We start with a nanobody designed against a DUF1652 domain-containing protein from Pseudomonas.

Here is the target: MDTLSKLELETVLSSRLPHCTINCLINGDGSLSVEVTGPAADQFTIANIERSHYRGEEGVNRLAREILQEMVLARQASHTL

And here is the starting design: EVQLVESGGGVVQPGRSLRLSCAASGFTISDYSMHWVRQAPGKGLEWIGNIRYDGGTSYNPSLKSLVTISRDDSTNTLYLQMNSLRAEDTAIYYCARSLYDFNILYNGRPVFPSWGKGTLVTVSS

The predicted pose of the binder on its target:
């Protein structure tokens, strides 16, 4: 069951970030980490994801939207004037 | 307007304890994930830990026996308790807010939408 959810997350993220490499990892404490490597070799790591907050198809889609939003804000924070 | 103001830094002897505060305004801290991050002289940013909206905490494994993060919702204040301080704990300590229950690193560096200005802790005899 968890393996299918991980695959769904990778699939959803890959479809929304077609030029990025996506890797998901289940950590020893049960939390989820997502690594996104962009075409310019820049790397995002989304860490400490509580898997119980993101169940089912709706949960996976919500997590993907939240990750995309955080990536935008993280990139903007590195260029704040 | 969102503001985060750290305080409680100063010079402290090795082996002692210190509690840092982060006063937040413009938002309710119990609605967000709040983080502590530090930067030692000449070093990169190091994530210390967080407290999530439900009160759960997570810590950097290398620091978890030395630190405790808490908050006081009635005063909208985040705290970092540090024990058994060592010279290597000398750093500027920042509090930060994230939108969601997870945090993000960009090219290995912790990045948050909102940061405080930091408070300096010097551990010296």
């Amino acid at each position: 069951m968890d393996t299918l959810s991980k695959l769904e997350l990778e699939t959803v993220l890959s479809s929304r970030l077609p030029h990025c490499t996506i890797n998901c990892l289940i950590n020893g404490d049960g939390s989820l980490s997502v690594e996104v490597t962009g075409p310019a070799a820049d790397q995002f790591t989304i860490a400490n994801i509580e898997r119980s907050h993101y169940r089912g198809e709706e949960g996976v889609n919500r997590l993907a939207r939240e990750i995309l939003q955080e990536m935008v804000l993280a990139r903007q924070a590195s260029h704040t004037l | 307007e969102v503001q985060l103001v750290e305080s409680g830094g100063g010079v402290v002897q090795p082996g002692r304890s210190l509690r840092l505060s982060c006063a937040a305004s413009g938002f309710t801290i119990s609605d967000y994930s709040m983080h502590w991050v530090r930067q030692a002289p000449g070093k990169g940013l190091e994530w210390i830990g967080n407290i999530r909206y439900d009160g759960g905490t997570s810590y950097n494994p290398s620091l978890k026996s030395l630190v405790t993060i808490s908050r006081d919702d009635s005063t909208n204040t985040l705290y970092l308790q540090m024990n058994s301080l060592r010279a290597e704990d000398t750093a500027i300590y920042y509090c930060a807010r994230s939108l969601y229950d997870f945090n993000i690193l960009y090219n290995g560096r912790p990045v948050f939408p909102s940061w405080g200005k930091g408070t300096l802790v010097t551990v010296s005899s």

Residues are numbered sequentially along each chain, with no antibody numbering scheme. Every structure and binding change we discuss is a model's prediction, and none is measured.

The nanobody sits on the target through its CDR3 loop. Its Asn103, Leu105 and Asn107 run along a target strand, pairing backbone to backbone with Ala47, Thr45 and Gln43. The alternating binder side chains, Phe102, Ile104 and Tyr106, reach between that strand and a neighboring helix, while the binder's Leu99, Tyr100, Val111 and Pro113 rest on the helix. Each round edits the best design so far, which we call the parent.

## Round 1

We begin with aspartate 101 to lysine, phenylalanine 102 to methionine and isoleucine 104 to serine. The variant ranks far worse. In the parent, Asp101 hydrogen-bonds to the target's His53, while Phe102 and Ile104 cover hydrophobic target residues around Ile46. The new pose is uncertain, but losing that nonpolar cover is a plausible cost.

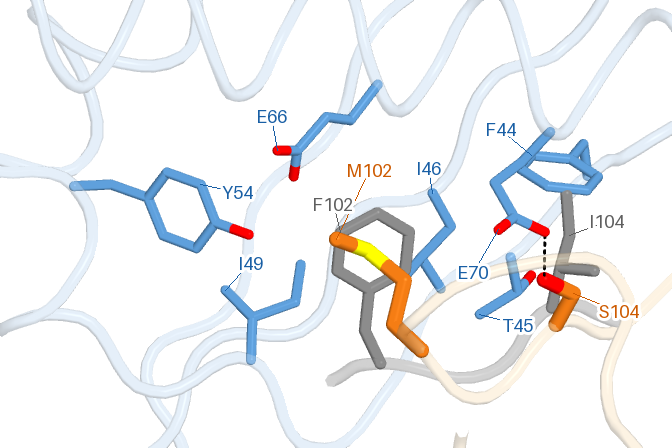
Phenylalanine 102 to methionine and isoleucine 104 to serine, with old side chains gray, new ones orange, and target residues, including Phe44 and Ile46, blue. Each close-up shows one of several predicted models, with close polar atoms joined by dashes; some don't hold up in repeat predictions, and the text doesn't count them.

## Round 2

Next come isoleucine 104 to leucine, asparagine 107 to valine and phenylalanine 112 to leucine. Predicted affinity is far lower. The parent's Ile104 nestles among the target's Phe44, Ile46 and Met71, its Asn107 bonds to target Gln43, and its Phe112 only grazes target Ala77. Leucine keeps isoleucine's size but branches differently, which may matter. Without a reliable pose, we cannot tell.

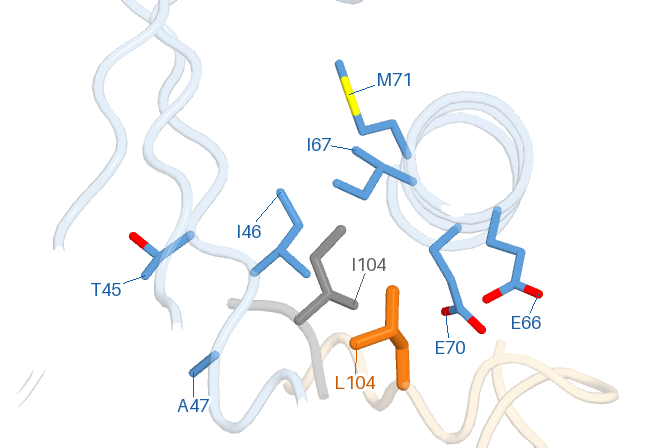
Isoleucine 104 to leucine, laid onto the parent's pose near target Ile46, Glu70 and Met71.

## Round 3

With arginine 52 to tyrosine, asparagine 103 to aspartate and isoleucine 104 to valine, the design ranks worse. The parent's Arg52, in CDR2, makes no lasting contact, and its Asn103 hydrogen-bonds to the target's Asn48. Aspartate adds a charge there, and valine may underfill the space beside target Phe44, though the variant cannot be placed with confidence.

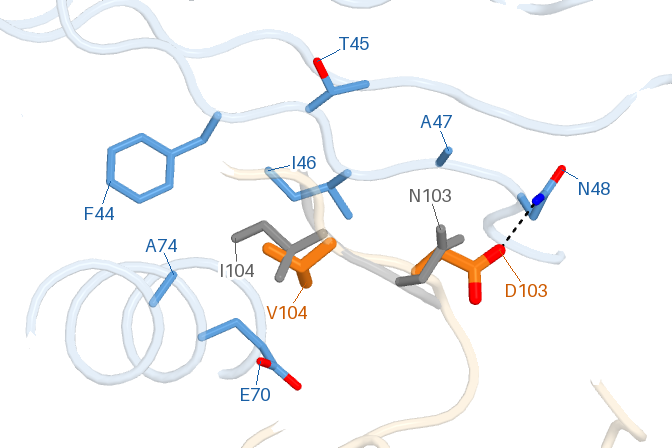
Isoleucine 104 to valine and asparagine 103 to aspartate, with target Phe44, Ile46 and Asn48.

## Round 4

Now take phenylalanine 102 to methionine alone. It is expected to hurt binding. The parent's ring sits among the target's Ile46, Ile49, Leu63 and Ile67. We have no dependable pose for methionine, but since it is also hydrophobic, the result suggests that this pocket prefers the ring's bulk and shape to a flexible chain.

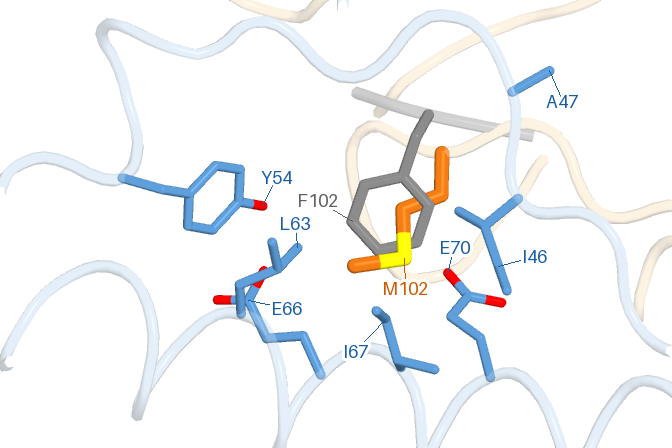
Phenylalanine 102 to methionine, among target Ile46, Leu63 and Ile67.

## Round 5

Pairing leucine 105 to phenylalanine with phenylalanine 112 to isoleucine lowers predicted affinity. The parent's Leu105 lies against target Thr45 and pairs with its backbone, while its Phe112 is at the fringe of the interface. The variant's placement is unclear, and these contacts do not explain the loss.

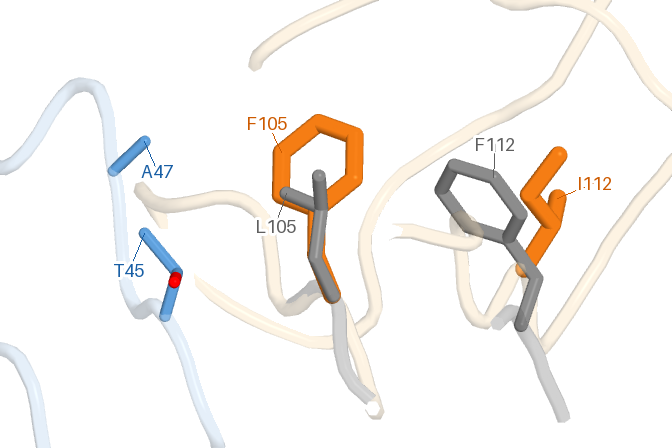
Leucine 105 to phenylalanine and phenylalanine 112 to isoleucine, with target Thr45 and Ala47.

## Round 6

Here the edits are phenylalanine 102 to glutamine and asparagine 107 to leucine, and the result ranks far worse. Glutamine offers a polar amide to the hydrophobic pocket, and leucine cannot make asparagine's side-chain hydrogen bond to the backbone of target Gln43. No trustworthy pose emerges, but round 4 makes the missing ring a reasonable suspect.

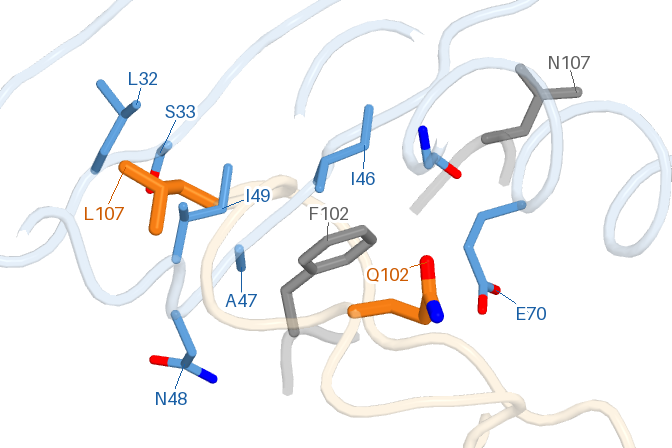
Phenylalanine 102 to glutamine and asparagine 107 to leucine, overlaid on the parent's pose with target Ile46, Ile49 and Glu66.

## Round 7

Leucine 99 to tyrosine comes with asparagine 107 to threonine. Together they are expected to hurt a great deal. The parent's Leu99 leans on target Leu73, and its Asn107 lies by target Asp42. A bulkier ring could crowd the helix, or threonine could disturb the strand pairing, but the modelled complex is too uncertain to say.

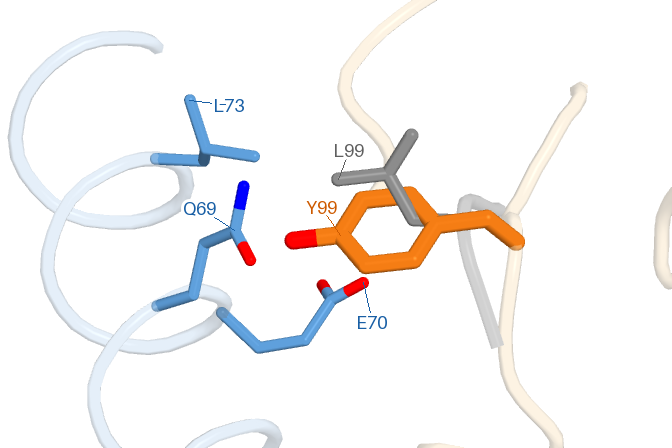
Leucine 99 to tyrosine, set onto the parent's pose beside target Gln69, Glu70 and Leu73.

## Round 8

Next are aspartate 101 to glycine and proline 110 to leucine. The variant ranks better. Gly101 gives up the hydrogen bond to target His53 and just brushes target Asn48, while neither residue at binder position 110 holds a steady contact. Elsewhere, the binder's Phe102 picks up target Tyr54, its Asn103 loses the bond to Asn48, and its Ile104 leaves target Met71. The contacts offer no clear explanation, though both edits may let the loop settle more freely. Both carry forward in the new parent.

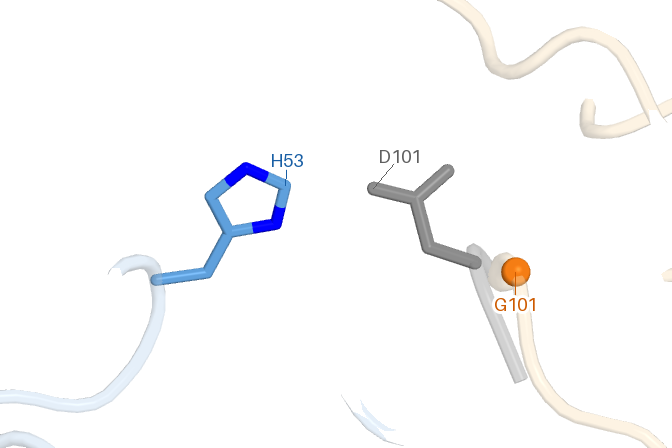
Aspartate 101 to glycine, with target His53.

## Round 9

On this parent, leucine 99 to aspartate and glycine 101 to arginine give a far lower predicted affinity. One charge replaces the nonpolar side chain beside target Leu73, and another, on a long side chain, replaces the glycine near target Asn48. Either could unsettle the loop, and no reliable pose is found.

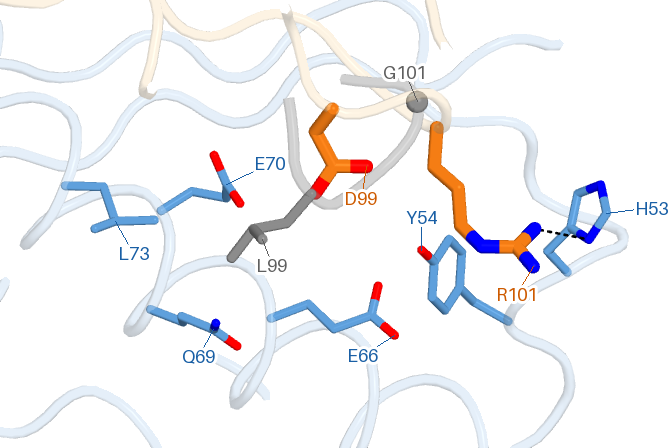
Glycine 101 to arginine and leucine 99 to aspartate, with target His53, Glu70 and Leu73.

## Round 10

Asparagine 103 to isoleucine, on its own, is expected to help. Like asparagine, isoleucine pairs with the backbone of target Ala47 and rests against that residue, but it also covers target Asn48. The backbone of the binder's Gly101 gains a hydrogen bond to Asn48 as well. A nonpolar, strand-favoring side chain probably improves the packing here. This variant becomes the parent.

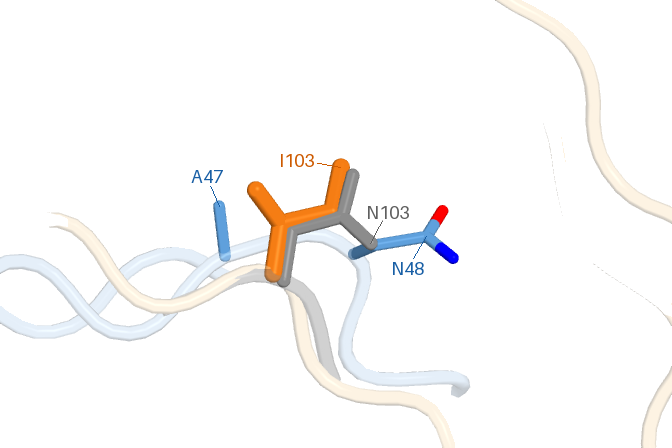
Asparagine 103 to isoleucine, beside target Ala47 and Asn48.

## Round 11

Now we have leucine 99 to glutamate and tyrosine 106 to glycine, which together rank far worse. Glu99 keeps the backbone bond to target Glu70 but loses the packing against target Gln69 and Leu73. Glycine gives up tyrosine's hydrogen bond to target Asp42 and most of its contact with the surface around Phe44 and Ser78. The binder's Tyr100 also loses its hydrogen bonds, so both ends of the interface appear to loosen.

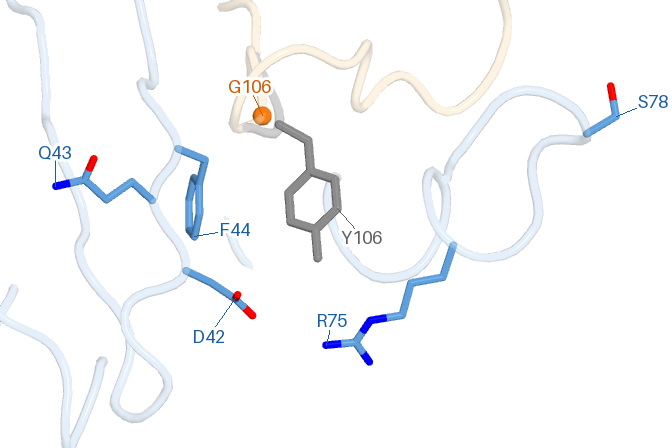
Tyrosine 106 to glycine, with target Asp42, Phe44 and Ser78.

## Round 12

This round combines phenylalanine 102 to threonine, asparagine 107 to valine and valine 111 to glutamate. Predicted affinity drops sharply. Threonine is small for the pocket by target Ile46, valine removes the amide that bonds to target Gln43, and glutamate brings a charge to where Val111 meets target Ala74. With the pose unresolved, these remain possible causes.

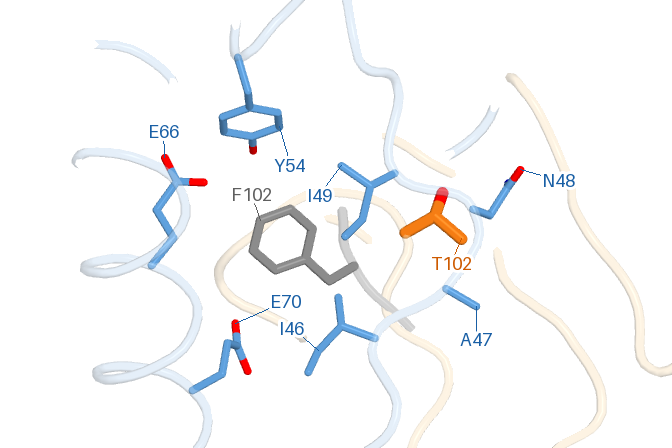
Phenylalanine 102 to threonine, near target Ile46, Ile49 and Tyr54.

## Round 13

With tyrosine 100 to phenylalanine and isoleucine 103 to threonine, the design ranks worse. Phe100 still lies across the target's Glu66, Gln69 and Glu70, but has no hydroxyl to bond with Gln69. Thr103 keeps the backbone pairing while losing the packing against target Ala47 and Asn48. Either loss could account for the result.

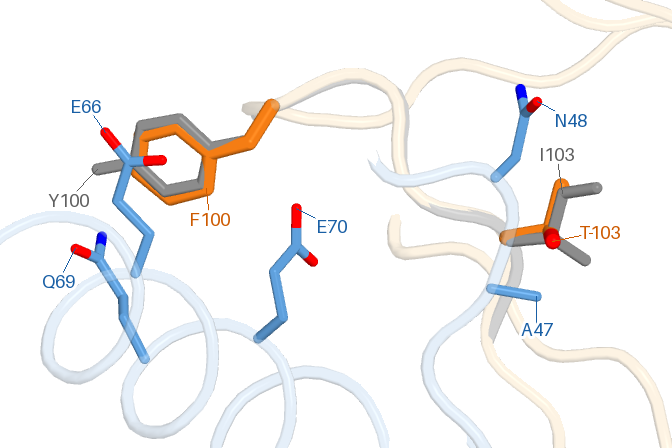
Tyrosine 100 to phenylalanine and isoleucine 103 to threonine, with target Ala47, Asn48 and Gln69.

## Round 14

A single edit, proline 113 to tyrosine, leaves predicted affinity about the same. Either side chain rests on target Leu73. The binder's Tyr106 gains contact with target Arg75, and its Phe102 loses target Ile67. The larger ring seems tolerated without adding much, and the parent keeps proline.

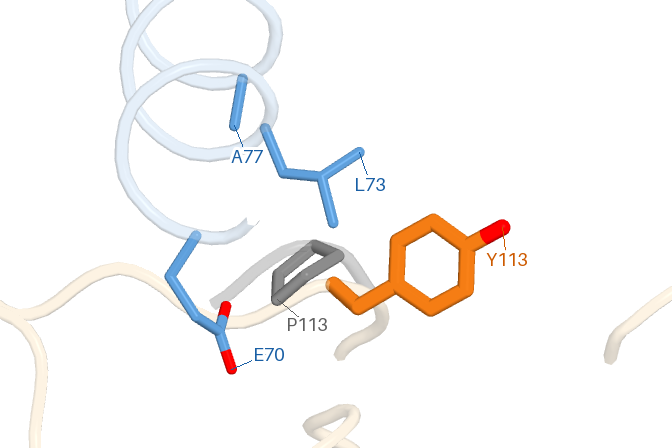
Proline 113 to tyrosine, near target Glu70, Leu73 and Ala77.

## Round 15

Leucine 99 to arginine and phenylalanine 102 to valine are together expected to hurt badly. Arg99 retains only the backbone bond to target Glu70. Val102 touches the target's Ile46 and Glu70 but no longer reaches Ile49, Leu63, Glu66 or Ile67. A partly empty pocket and less cover on the helix probably both contribute.

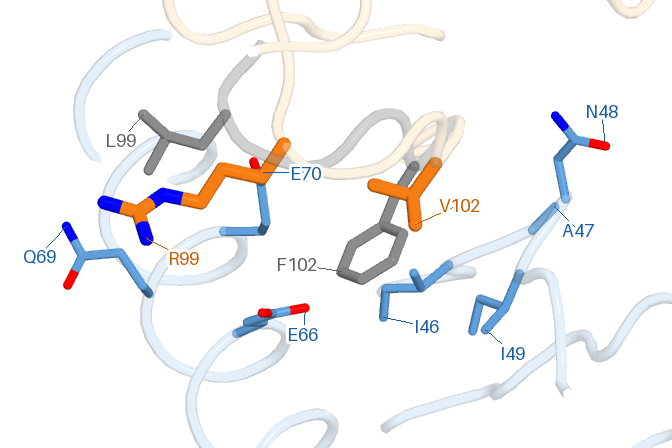
Phenylalanine 102 to valine and leucine 99 to arginine, with target Ile46, Ile49 and Glu70.

## Round 16

Next, phenylalanine 102 to tyrosine joins leucine 110 to tyrosine. The variant ranks worse. Tyr102 stays in the pocket and hydrogen-bonds to target Glu66, but loses packing against target Ile67 and Glu70. Binder position 110 loses a faint touch on target Leu81, and the binder's Leu99 no longer rests against the helix. Accommodating the hydroxyl may shift the loop, costing more than the new bond returns.

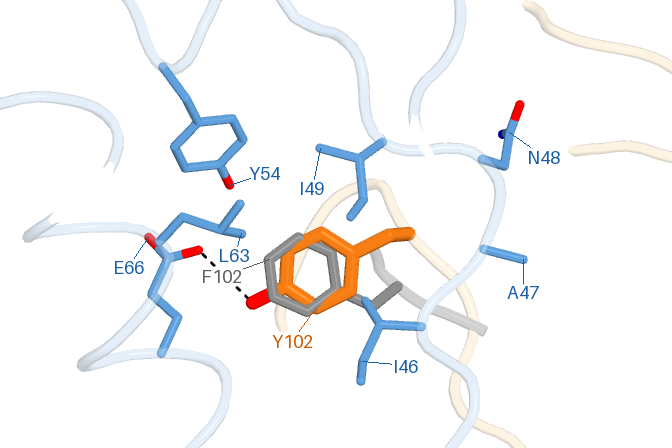
Phenylalanine 102 to tyrosine, among target Ile46, Leu63 and Glu66.

## Round 17

Here the edits are tyrosine 53 to serine, leucine 105 to tyrosine and asparagine 107 to glycine. Predicted affinity is higher. Binder position 53, in CDR2, has no stable contact before or after. Tyr105 keeps leucine's backbone pairing and packing with target Thr45. Gly107 sheds asparagine's side-chain contacts but still pairs with target Gln43, and the binder's Tyr106 now reaches target Arg75. Glycine may let this end of the loop turn more easily, but no edit is isolated. All three carry forward.

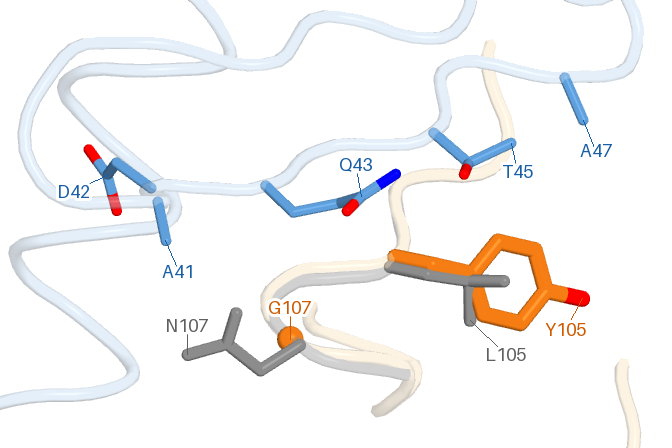
Leucine 105 to tyrosine and asparagine 107 to glycine, with target Asp42, Gln43 and Thr45.

## What the predictions favor

The best design overall combines the edits of rounds 8, 10 and 17. It ranks far better than the start, with a confidently predicted interface.

Here is its sequence: EVQLVESGGGVVQPGRSLRLSCAASGFTISDYSMHWVRQAPGKGLEWIGNIRSDGGTSYNPSLKSLVTISRDDSTNTLYLQMNSLRAEDTAIYYCARSLYGFIIYYGGRLVFPSWGKGTLVTVSS

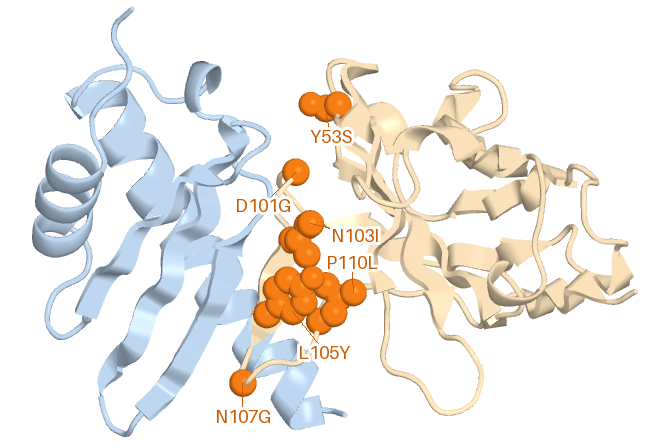
The whole final complex, with the target pale blue, the binder pale orange and side chains that differ from the start as orange spheres.

So what does this target want? The predictions favor a CDR3 whose backbone pairs with the target's strand through binder positions 103, 105 and 107. Isoleucine is preferred over asparagine at 103, while tyrosine at 105 and glycines at 101 and 107 are supported only in combination with other edits.

Between strand and helix, they favor phenylalanine at binder position 102, isoleucine at 104, and a tyrosine at 106 that bonds to target Asp42. Along the helix, they favor the binder's nonpolar Leu99 and its Tyr100, which bonds to target Gln69, with either proline or tyrosine at 113.

The clearest thing to avoid is replacing the binder's Phe102, since every variant that does so ranks lower. With less certainty, because the edits come in groups, the predictions also disfavor a charge at 99, a smaller or reshaped side chain at 104, and removing the ring at 106.